The starting design is a 63-residue helical minibinder, modelled against a carbohydrate binding domain-containing protein from Cyanobacteriota.

Target: MHTQLEKSRSRGYGGVLSLMTLVVGMGAPAFAQSAAPVVVFGDRSLSSGFDLGLDTANGTRNWARVGNDGLCLNYPGGQAWGAAFVTVGAPRRTGRTGRDFSATRTLSFEMKGQRGNESVQVAIKDATDADNGRETRVPVTNLTTAWKKYDIPLAQFRTADLKTVYVPFQAVFGNAPANVCVRNIRYVN

Starting design: DDDDDDDDRRIAMSIFIRWARRRAEELGLPFNEEAVRRYIASMTSSELVSAMFMDDDEFRKIL

Predicted complex (target, then binder):
């Protein structure tokens, strides 16, 4: 069916015999990789099907806003922890709905510090996460006031089952205040 | 003009209205956009984000 290249053998790419049926299998995964990214938060707005949540050790509120700079977090610090997060559906303690992100490999987002030199930990959680602070966290440090793109391989989030993601993006803070903005949160290949 | 707060508020209002429509559907309630717009009419972007944390009983009251 192919031109002359069909004669090069269906099993002959680089000499690995384990690839003799690869065209269909490789084609299917490669074709799936051409699927559109899953947008969690766009330029300025949360995508349909997702919600926002805030939580802190002291119950502090009113430190997250949305606008022209995306989702901006003015975390006040002075407490053991704080988190701003996106959920699949409404935030819940029990009965969480997970969404399958396992067709993607990378969490991508843009982030800037509102003043520079901020740090934040980025995490994700699946629907069965115990909310005990043991989820994998990936530090993002030395933020500048210019937007920068960050790509984190999803394999780094070892505690989350990508087939049932409930928190596709979480920004975690400690005692120090931090002022950051994030936008264009996407799951991509 | 250069009033960024109006743009930020407009963006946050749009997000809140979409959130409220979906929450009304999840709770099996009719969605009343006009009631929601009256509830949020004077809120800042920060207040709009915080308001999305209301519980179901509070939400039922604004519809």
């Amino acid at each position: 069916m192919h031109t002359q290249l069909e004669k090069s053998r269906s099993r002959g790419y680089g000499g690995v015999l384990s690839l003799m049926t690869l065209v269909v299998g490789m084609g299917a995964p490669a074709f799936a990789q051409s699927a559109a990214p899953v947008v969690v938060f766009g330029d300025r707005s949360l995508s349909s099907g997702f919600d926002l949540g805030l939580d802190t050790a002291n119950g502090t509120r009113n430190w997250a806003r949305v606008g022209n700079d995306g989702l901006c977090l003015n975390y006040p610090g002075g407490q053991a922890w704080g988190a701003a997060f996106v959920t699949v559906g409404a935030p819940r303690r029990t009965g969480r709905t997970g969404r399958d992100f396992s067709a993607t490999r990378t969490l991508s987002f843009e982030m800037k510090g509102q003043r520079g030199n901020e740090s934040v930990q980025v995490a994700i959680k699946d629907a069965t996460d115990a909310d005990n602070g043991r989820e994998t966290r990936v530090p993002v440090t030395n933020l500048t006031t210019a937007w920068k793109k960050y790509d984190i391989p999803l394999a780094q989030f070892r505690t989350a089952d990508l087939k049932t993601v409930y928190v596709p993006f979480q920004a975690v803070f400690g005692n120090a205040p931090a002022n950051v903005c994030v936008r264009n949160i996407r799951y991509v290949n | 003009d250069d009033d960024d707060d109006d743009d930020d508020r407009r963006i946050a209002m749009s997000i809140f209205i979409r959130w409220a429509r979906r929450r009304a559907e999840e709770l099996g309630l009719p969605f009343n956009e006009e009631a929601v717009r009256r509830y949020i009419a004077s809120m800042t972007s920060s207040e709009l984000v915080s308001a999305m944390f209301m519980d179901d009983d509070e939400f039922r009251k604004i519809l």

The binder rests its first and third helices on a patch of strands and loops. Helix 1 runs from the target's Gly67 and Asn68 past Arg44, Ser45 and Leu46 to Asp51. Helix 3 covers the target's Leu52 to Leu54 and much of the stretch from Arg61 to Val66.

All structures and binding outcomes here are computed, and none has been measured. Each candidate is compared with the parent sequence, the best design up to that point.

## Candidate 1: A12W

The predicted affinity of the A12W variant comes out far behind the parent's. The binder's Ala12, in helix 1, only grazes the target's Val66, and with tryptophan there no reliable pose emerges. The gap probably cannot hold such a large ring.

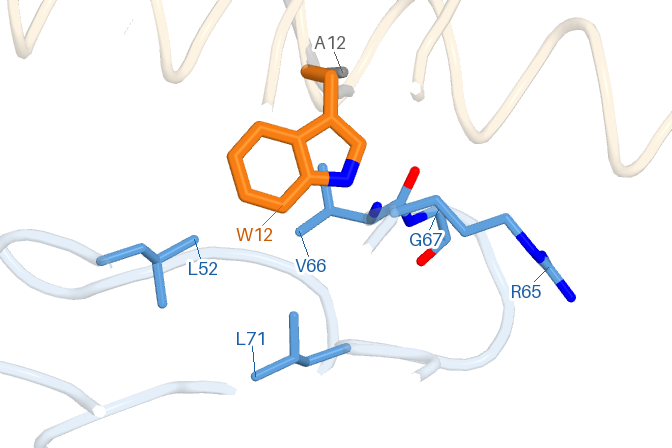
A12W overlaid on the parent's pose near target Val66 and Gly67, with the old side chain gray, the new one orange and target residues blue. Throughout, dashed lines are the polar contacts of just the one model drawn; the text goes by what most predictions agree on, which may be fewer bonds.

## Candidate 2: F53L

The F53L variant is predicted to bind the target much better. In helix 3, the binder's Phe53 packs against target Leu52, Gly53, Leu54 and Arg61, and leucine keeps all but Leu52. Since it adds no contact, the smaller side chain may simply fit more comfortably. F53L enters the parent sequence.

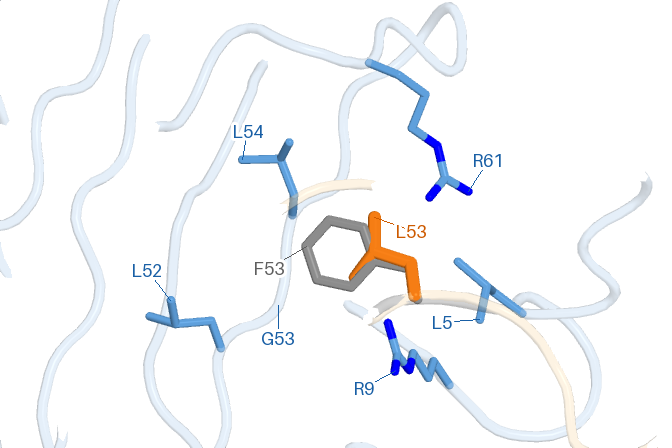
F53L near target Leu52, Gly53, Leu54 and Arg61, with the old binder laid onto the new pose.

## Candidate 3: R22E/S46H

Swapped into the parent, R22E/S46H severely impairs predicted binding. The binder's Arg22 forms a salt bridge with target Asp51, and its Ser46 lies against target Asn62; the variant has no dependable placement. Glutamate could repel Asp51 and histidine could crowd Asn62, but the effects cannot be separated.

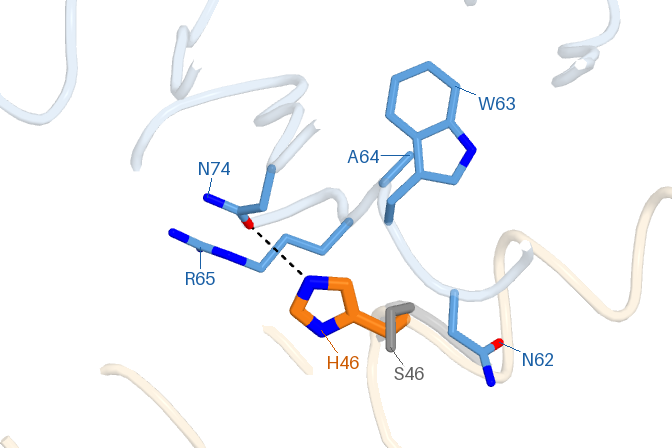
S46H with target Asn62, Trp63 and Ala64.

## Candidate 4: R18E

With R18E in place, the binder is expected to fall far short of the parent. Its Arg18, in helix 1, hydrogen-bonds to the backbone of target Leu46. Glutamate is shorter and cannot donate a hydrogen bond to a backbone carbonyl, which may explain why the pose becomes uncertain.

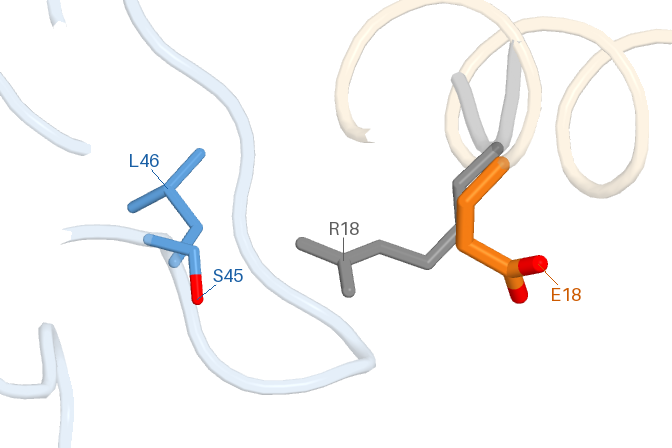
R18E with target Ser45 and Leu46.

## Candidate 5: I15P

Consider I15P, which badly hurts predicted binding. The binder's Ile15 packs against target Ser45 and Val66, whereas the proline variant finds no convincing pose. Proline lacks the amide hydrogen a helix needs, so it probably distorts helix 1 as well as losing that packing.

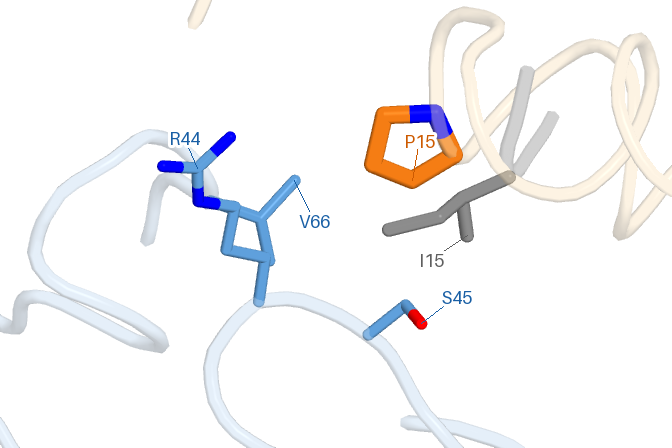
I15P overlaid on the parent's pose near target Arg44, Ser45 and Val66.

## Candidate 6: L53Y

The computed affinity of L53Y trails the parent's by a wide margin. Tyrosine gives up leucine's contacts with target Gly53, Leu54 and Arg61 and meets target Phe85 instead. Together with the phenylalanine result, this suggests that aromatic rings fit poorly here.

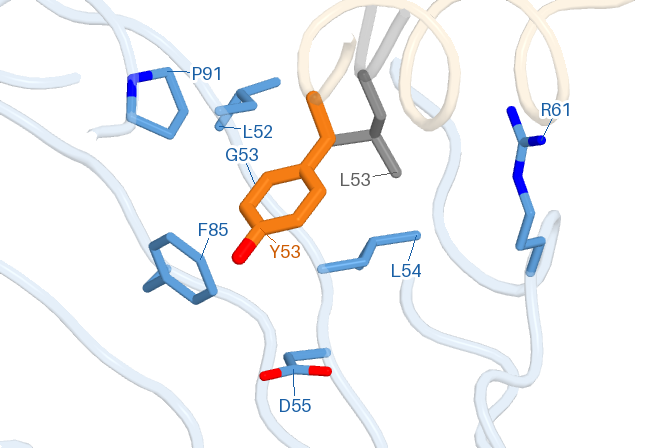
L53Y with target Gly53, Leu54, Arg61 and Phe85.

## Candidate 7: D7L/D55Q

The D7L/D55Q variant is modelled as binding much worse. The binder's Asp7 only brushes target Asn68, and its loop residue Asp55 has no lasting contact, yet the variant cannot be placed reliably. Both changes remove negative charge, but the contacts do not explain the loss.

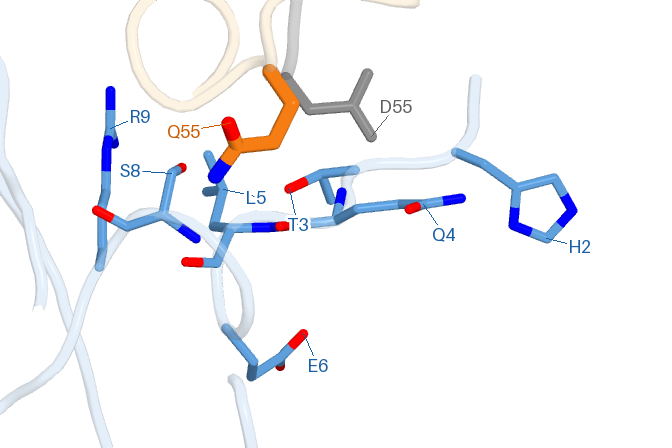
D55Q overlaid on the parent's pose near target Leu5, Ser8 and Arg9.

## Candidate 8: L53A

Introduced into the parent, L53A weakens predicted binding. Alanine loses leucine's hold on target Gly53, Leu54 and Arg61, although the binder's Arg22 picks up target Gly49. A methyl group seems too short to pack here and offers no hydrogen bond in exchange.

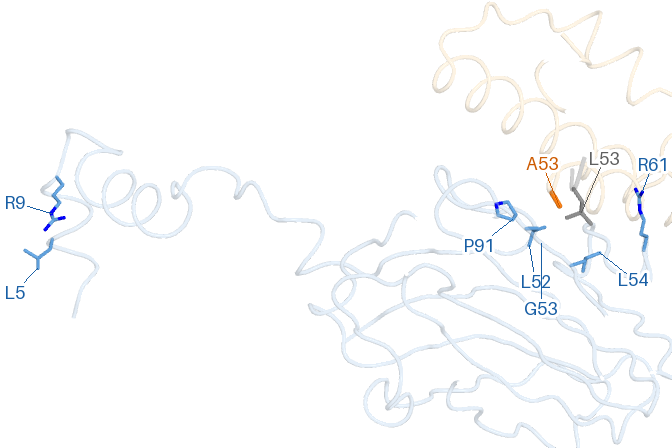
L53A with target Gly53, Leu54 and Arg61.

## Candidate 9: L53M

With L53M, the binder is predicted to roughly match the parent. Flexible, nonpolar methionine keeps the contacts with target Gly53, Leu54 and Arg61 and also reaches Pro91. The extra contact brings no clear benefit, so leucine stays.

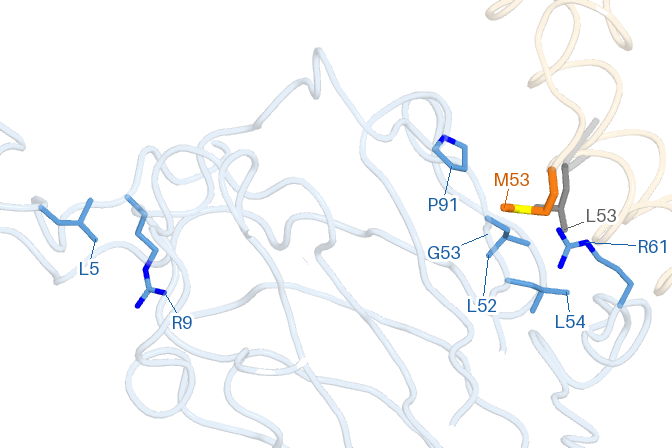
L53M with target Gly53, Leu54, Arg61 and Pro91.

## Candidate 10: D3W

Consider D3W, which lowers predicted affinity. Near the start of helix 1, the binder's Asp3 lies against target Arg65, while tryptophan makes no persistent contact. An acidic group probably suits that positively charged neighbor better.

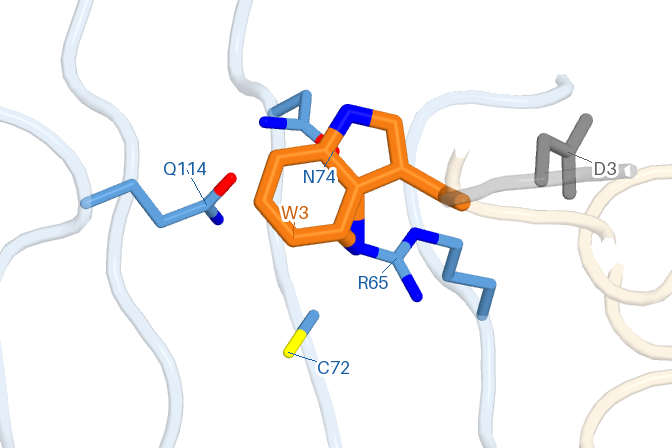
D3W with target Arg65, Cys72 and Asn74.

## Candidate 11: M54W

The predicted affinity of M54W comes out behind the parent's. Neither methionine nor tryptophan at this binder loop position touches the target consistently, so the contacts leave the decline unexplained.

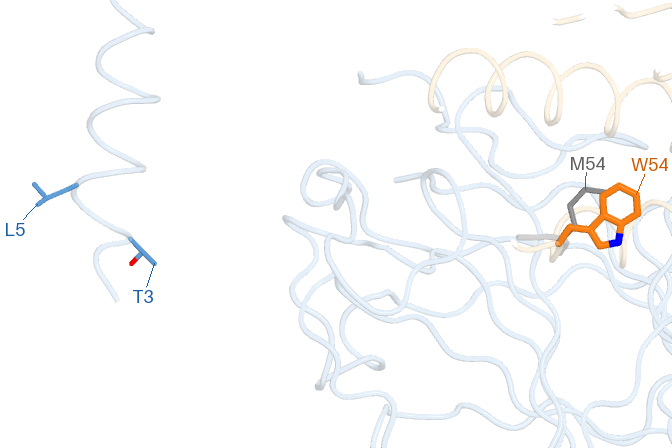
M54W with target Thr3 and Leu5.

## Candidate 12: I11L

The I11L variant is expected to bind far worse. The binder's Ile11 nestles against target Arg44, Gly67 and Asn68, but leucine yields no trustworthy pose. The two side chains are isomers, so the site may depend on isoleucine's branching close to the backbone.

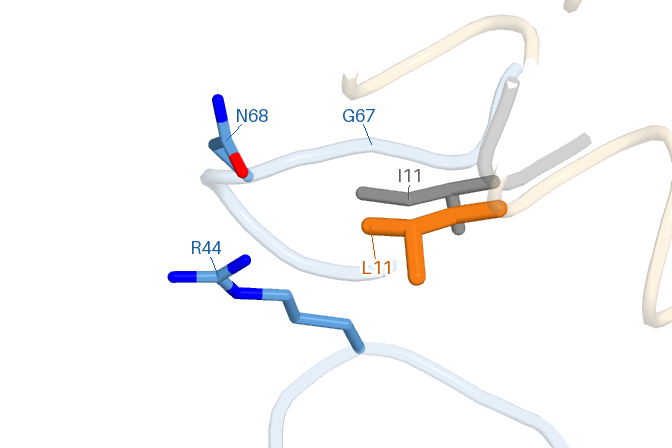
I11L with target Arg44, Gly67 and Asn68.

## Candidate 13: I11W

Swapped into the parent, I11W sharply reduces predicted binding. Isoleucine's packing on target Arg44, Gly67 and Asn68 gives way to an unresolved placement. Since neither leucine nor a larger ring can stand in, shape appears to matter more here than hydrophobicity alone.

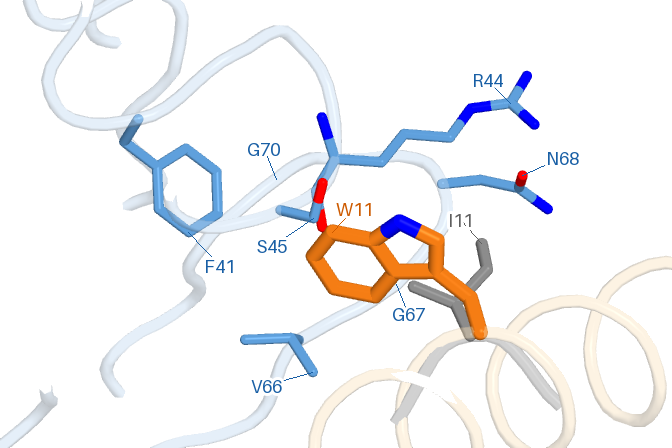
I11W overlaid on the parent's pose near target Arg44, Gly67 and Asn68.

## Candidate 14: R18L/D55T

With R18L/D55T, the binder is predicted to greatly underperform the parent. Leucine cannot make Arg18's hydrogen bond to the backbone of target Leu46, the binder's Asp55 has no stable contact to lose, and no clear pose remains. Losing arginine would fit the R18E result, though D55T may contribute.

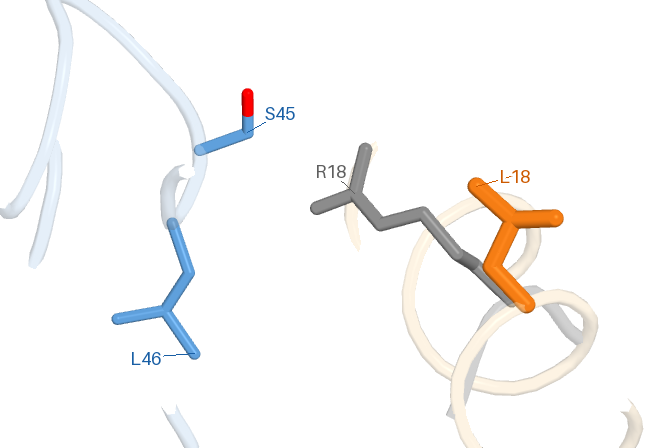
R18L overlaid on the parent's pose near target Ser45 and Leu46.

## Candidate 15: I15M

Consider I15M, which helps predicted binding. Methionine keeps isoleucine's packing on target Ser45 and Val66 and adds Leu46, probably because its unbranched chain reaches farther. The binder's Arg18 also gains a hydrogen bond to target Ser45, and its Arg22 one to the backbone of target Phe50. I15M is carried forward.

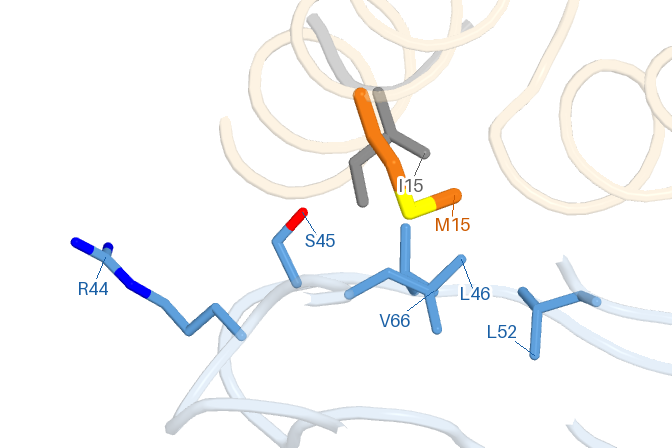
I15M with target Ser45, Leu46 and Val66.

## Candidate 16: W19S/L53S

The computed affinity of W19S/L53S comes out ahead of the parent's. The binder's Trp19 only skims target Asp51, whereas Ser19 hydrogen-bonds to it. Ser53 trades leucine's packing for a hydrogen bond to the backbone of target Leu54, which an alanine side chain cannot make.

Helix 1 shifts its contacts too. Met15 exchanges target Ser45 for Leu52, Arg18 bonds to the target's Leu46 backbone instead of Ser45, Arg23 reaches target Ala90, and Ile11 leaves target Asn68. Small hydroxyl groups seem to suit these polar partners, but neither change can be credited alone. Both join the parent sequence.

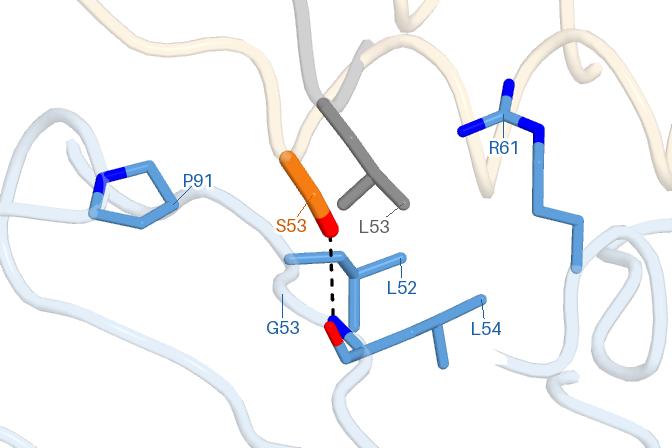
L53S with target Gly53, Leu54 and Arg61.

## Candidate 17: R23Q

The R23Q variant is predicted to bind worse. The binder's Arg23 packs on target Ala90 near the like-charged Arg92, and glutamine keeps the packing without that charge. However, the binder's Arg22 loses its salt bridge to target Asp51, and its Val49 loses target Leu54. Its Ser50 swaps a hydrogen bond to the target's Asn62 backbone for one to Arg61. These shifts may outweigh any relief from repulsion.

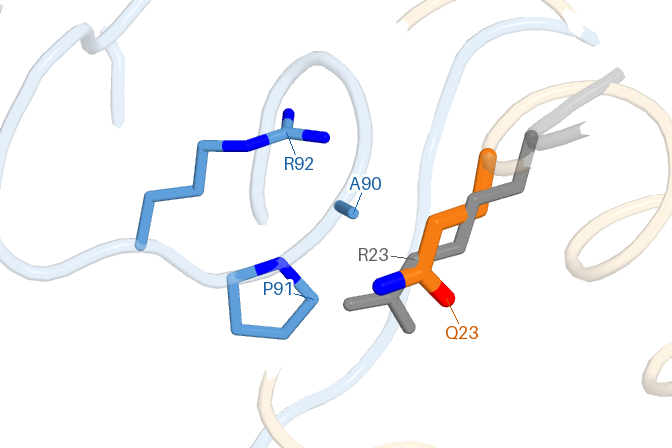
R23Q with target Ala90, Pro91 and Arg92.

## Candidate 18: E26Y/D56N

Placed in the parent, E26Y/D56N impairs predicted binding. The binder's Glu26, in helix 1, and Asp56, in helix 4, both form salt bridges with target Arg92. Tyr26 still packs against and hydrogen-bonds to that arginine, but Asn56 disengages. The binder's Met15 also loses target Leu52, and its Arg23 leaves target Ala90 and Arg92. Lost charge pairing is a plausible cause, though neither change is tested alone.

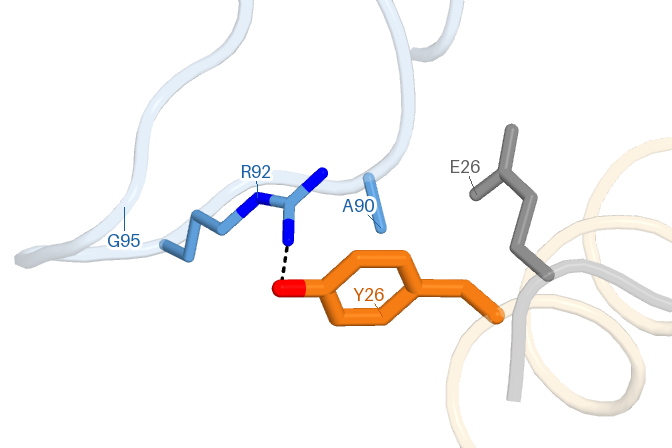
E26Y with target Ala90 and Arg92.

## What the target wants

The best design is candidate 16, which carries I15M/W19S/F53S relative to the start and is predicted to bind far better, with a confidently modelled interface.

Final design: DDDDDDDDRRIAMSMFIRSARRRAEELGLPFNEEAVRRYIASMTSSELVSAMSMDDDEFRKIL

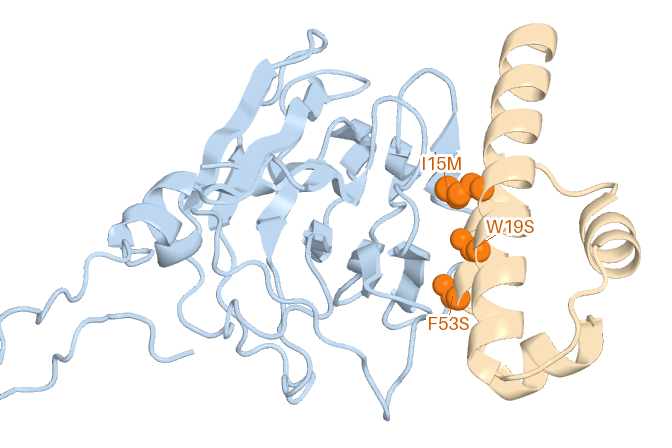
The final complex, with the target pale blue, the binder pale orange and side chains that differ from the start as orange spheres.

Along the binder's helix 1, the predictions favor shape-matched nonpolar residues: Ile11 against target Arg44 and Gly67, a small residue at 12, and Met15 against target Leu46, Leu52 and Val66. Polar partners follow, with Arg18 bonding to the target's Leu46 backbone and Ser19 and Arg22 engaging target Asp51. Arg23 is preferred to glutamine, and the acidic Glu26 and Asp56 pair with target Arg92.

In helix 3, the binder's Ser45, Val49 and Ser50 remain unchanged and untested, holding the target's Asn62 to Val66 stretch. Position 53 does well with leucine or methionine for packing, or with serine for a backbone hydrogen bond when accompanied by Ser19.

The predictions argue against aromatic rings or alanine at binder position 53, proline at 15, tryptophan at 3, 12 or 54, and replacing Ile11 or Arg18. They also discourage the paired changes that remove salt bridges to target Asp51 or Arg92.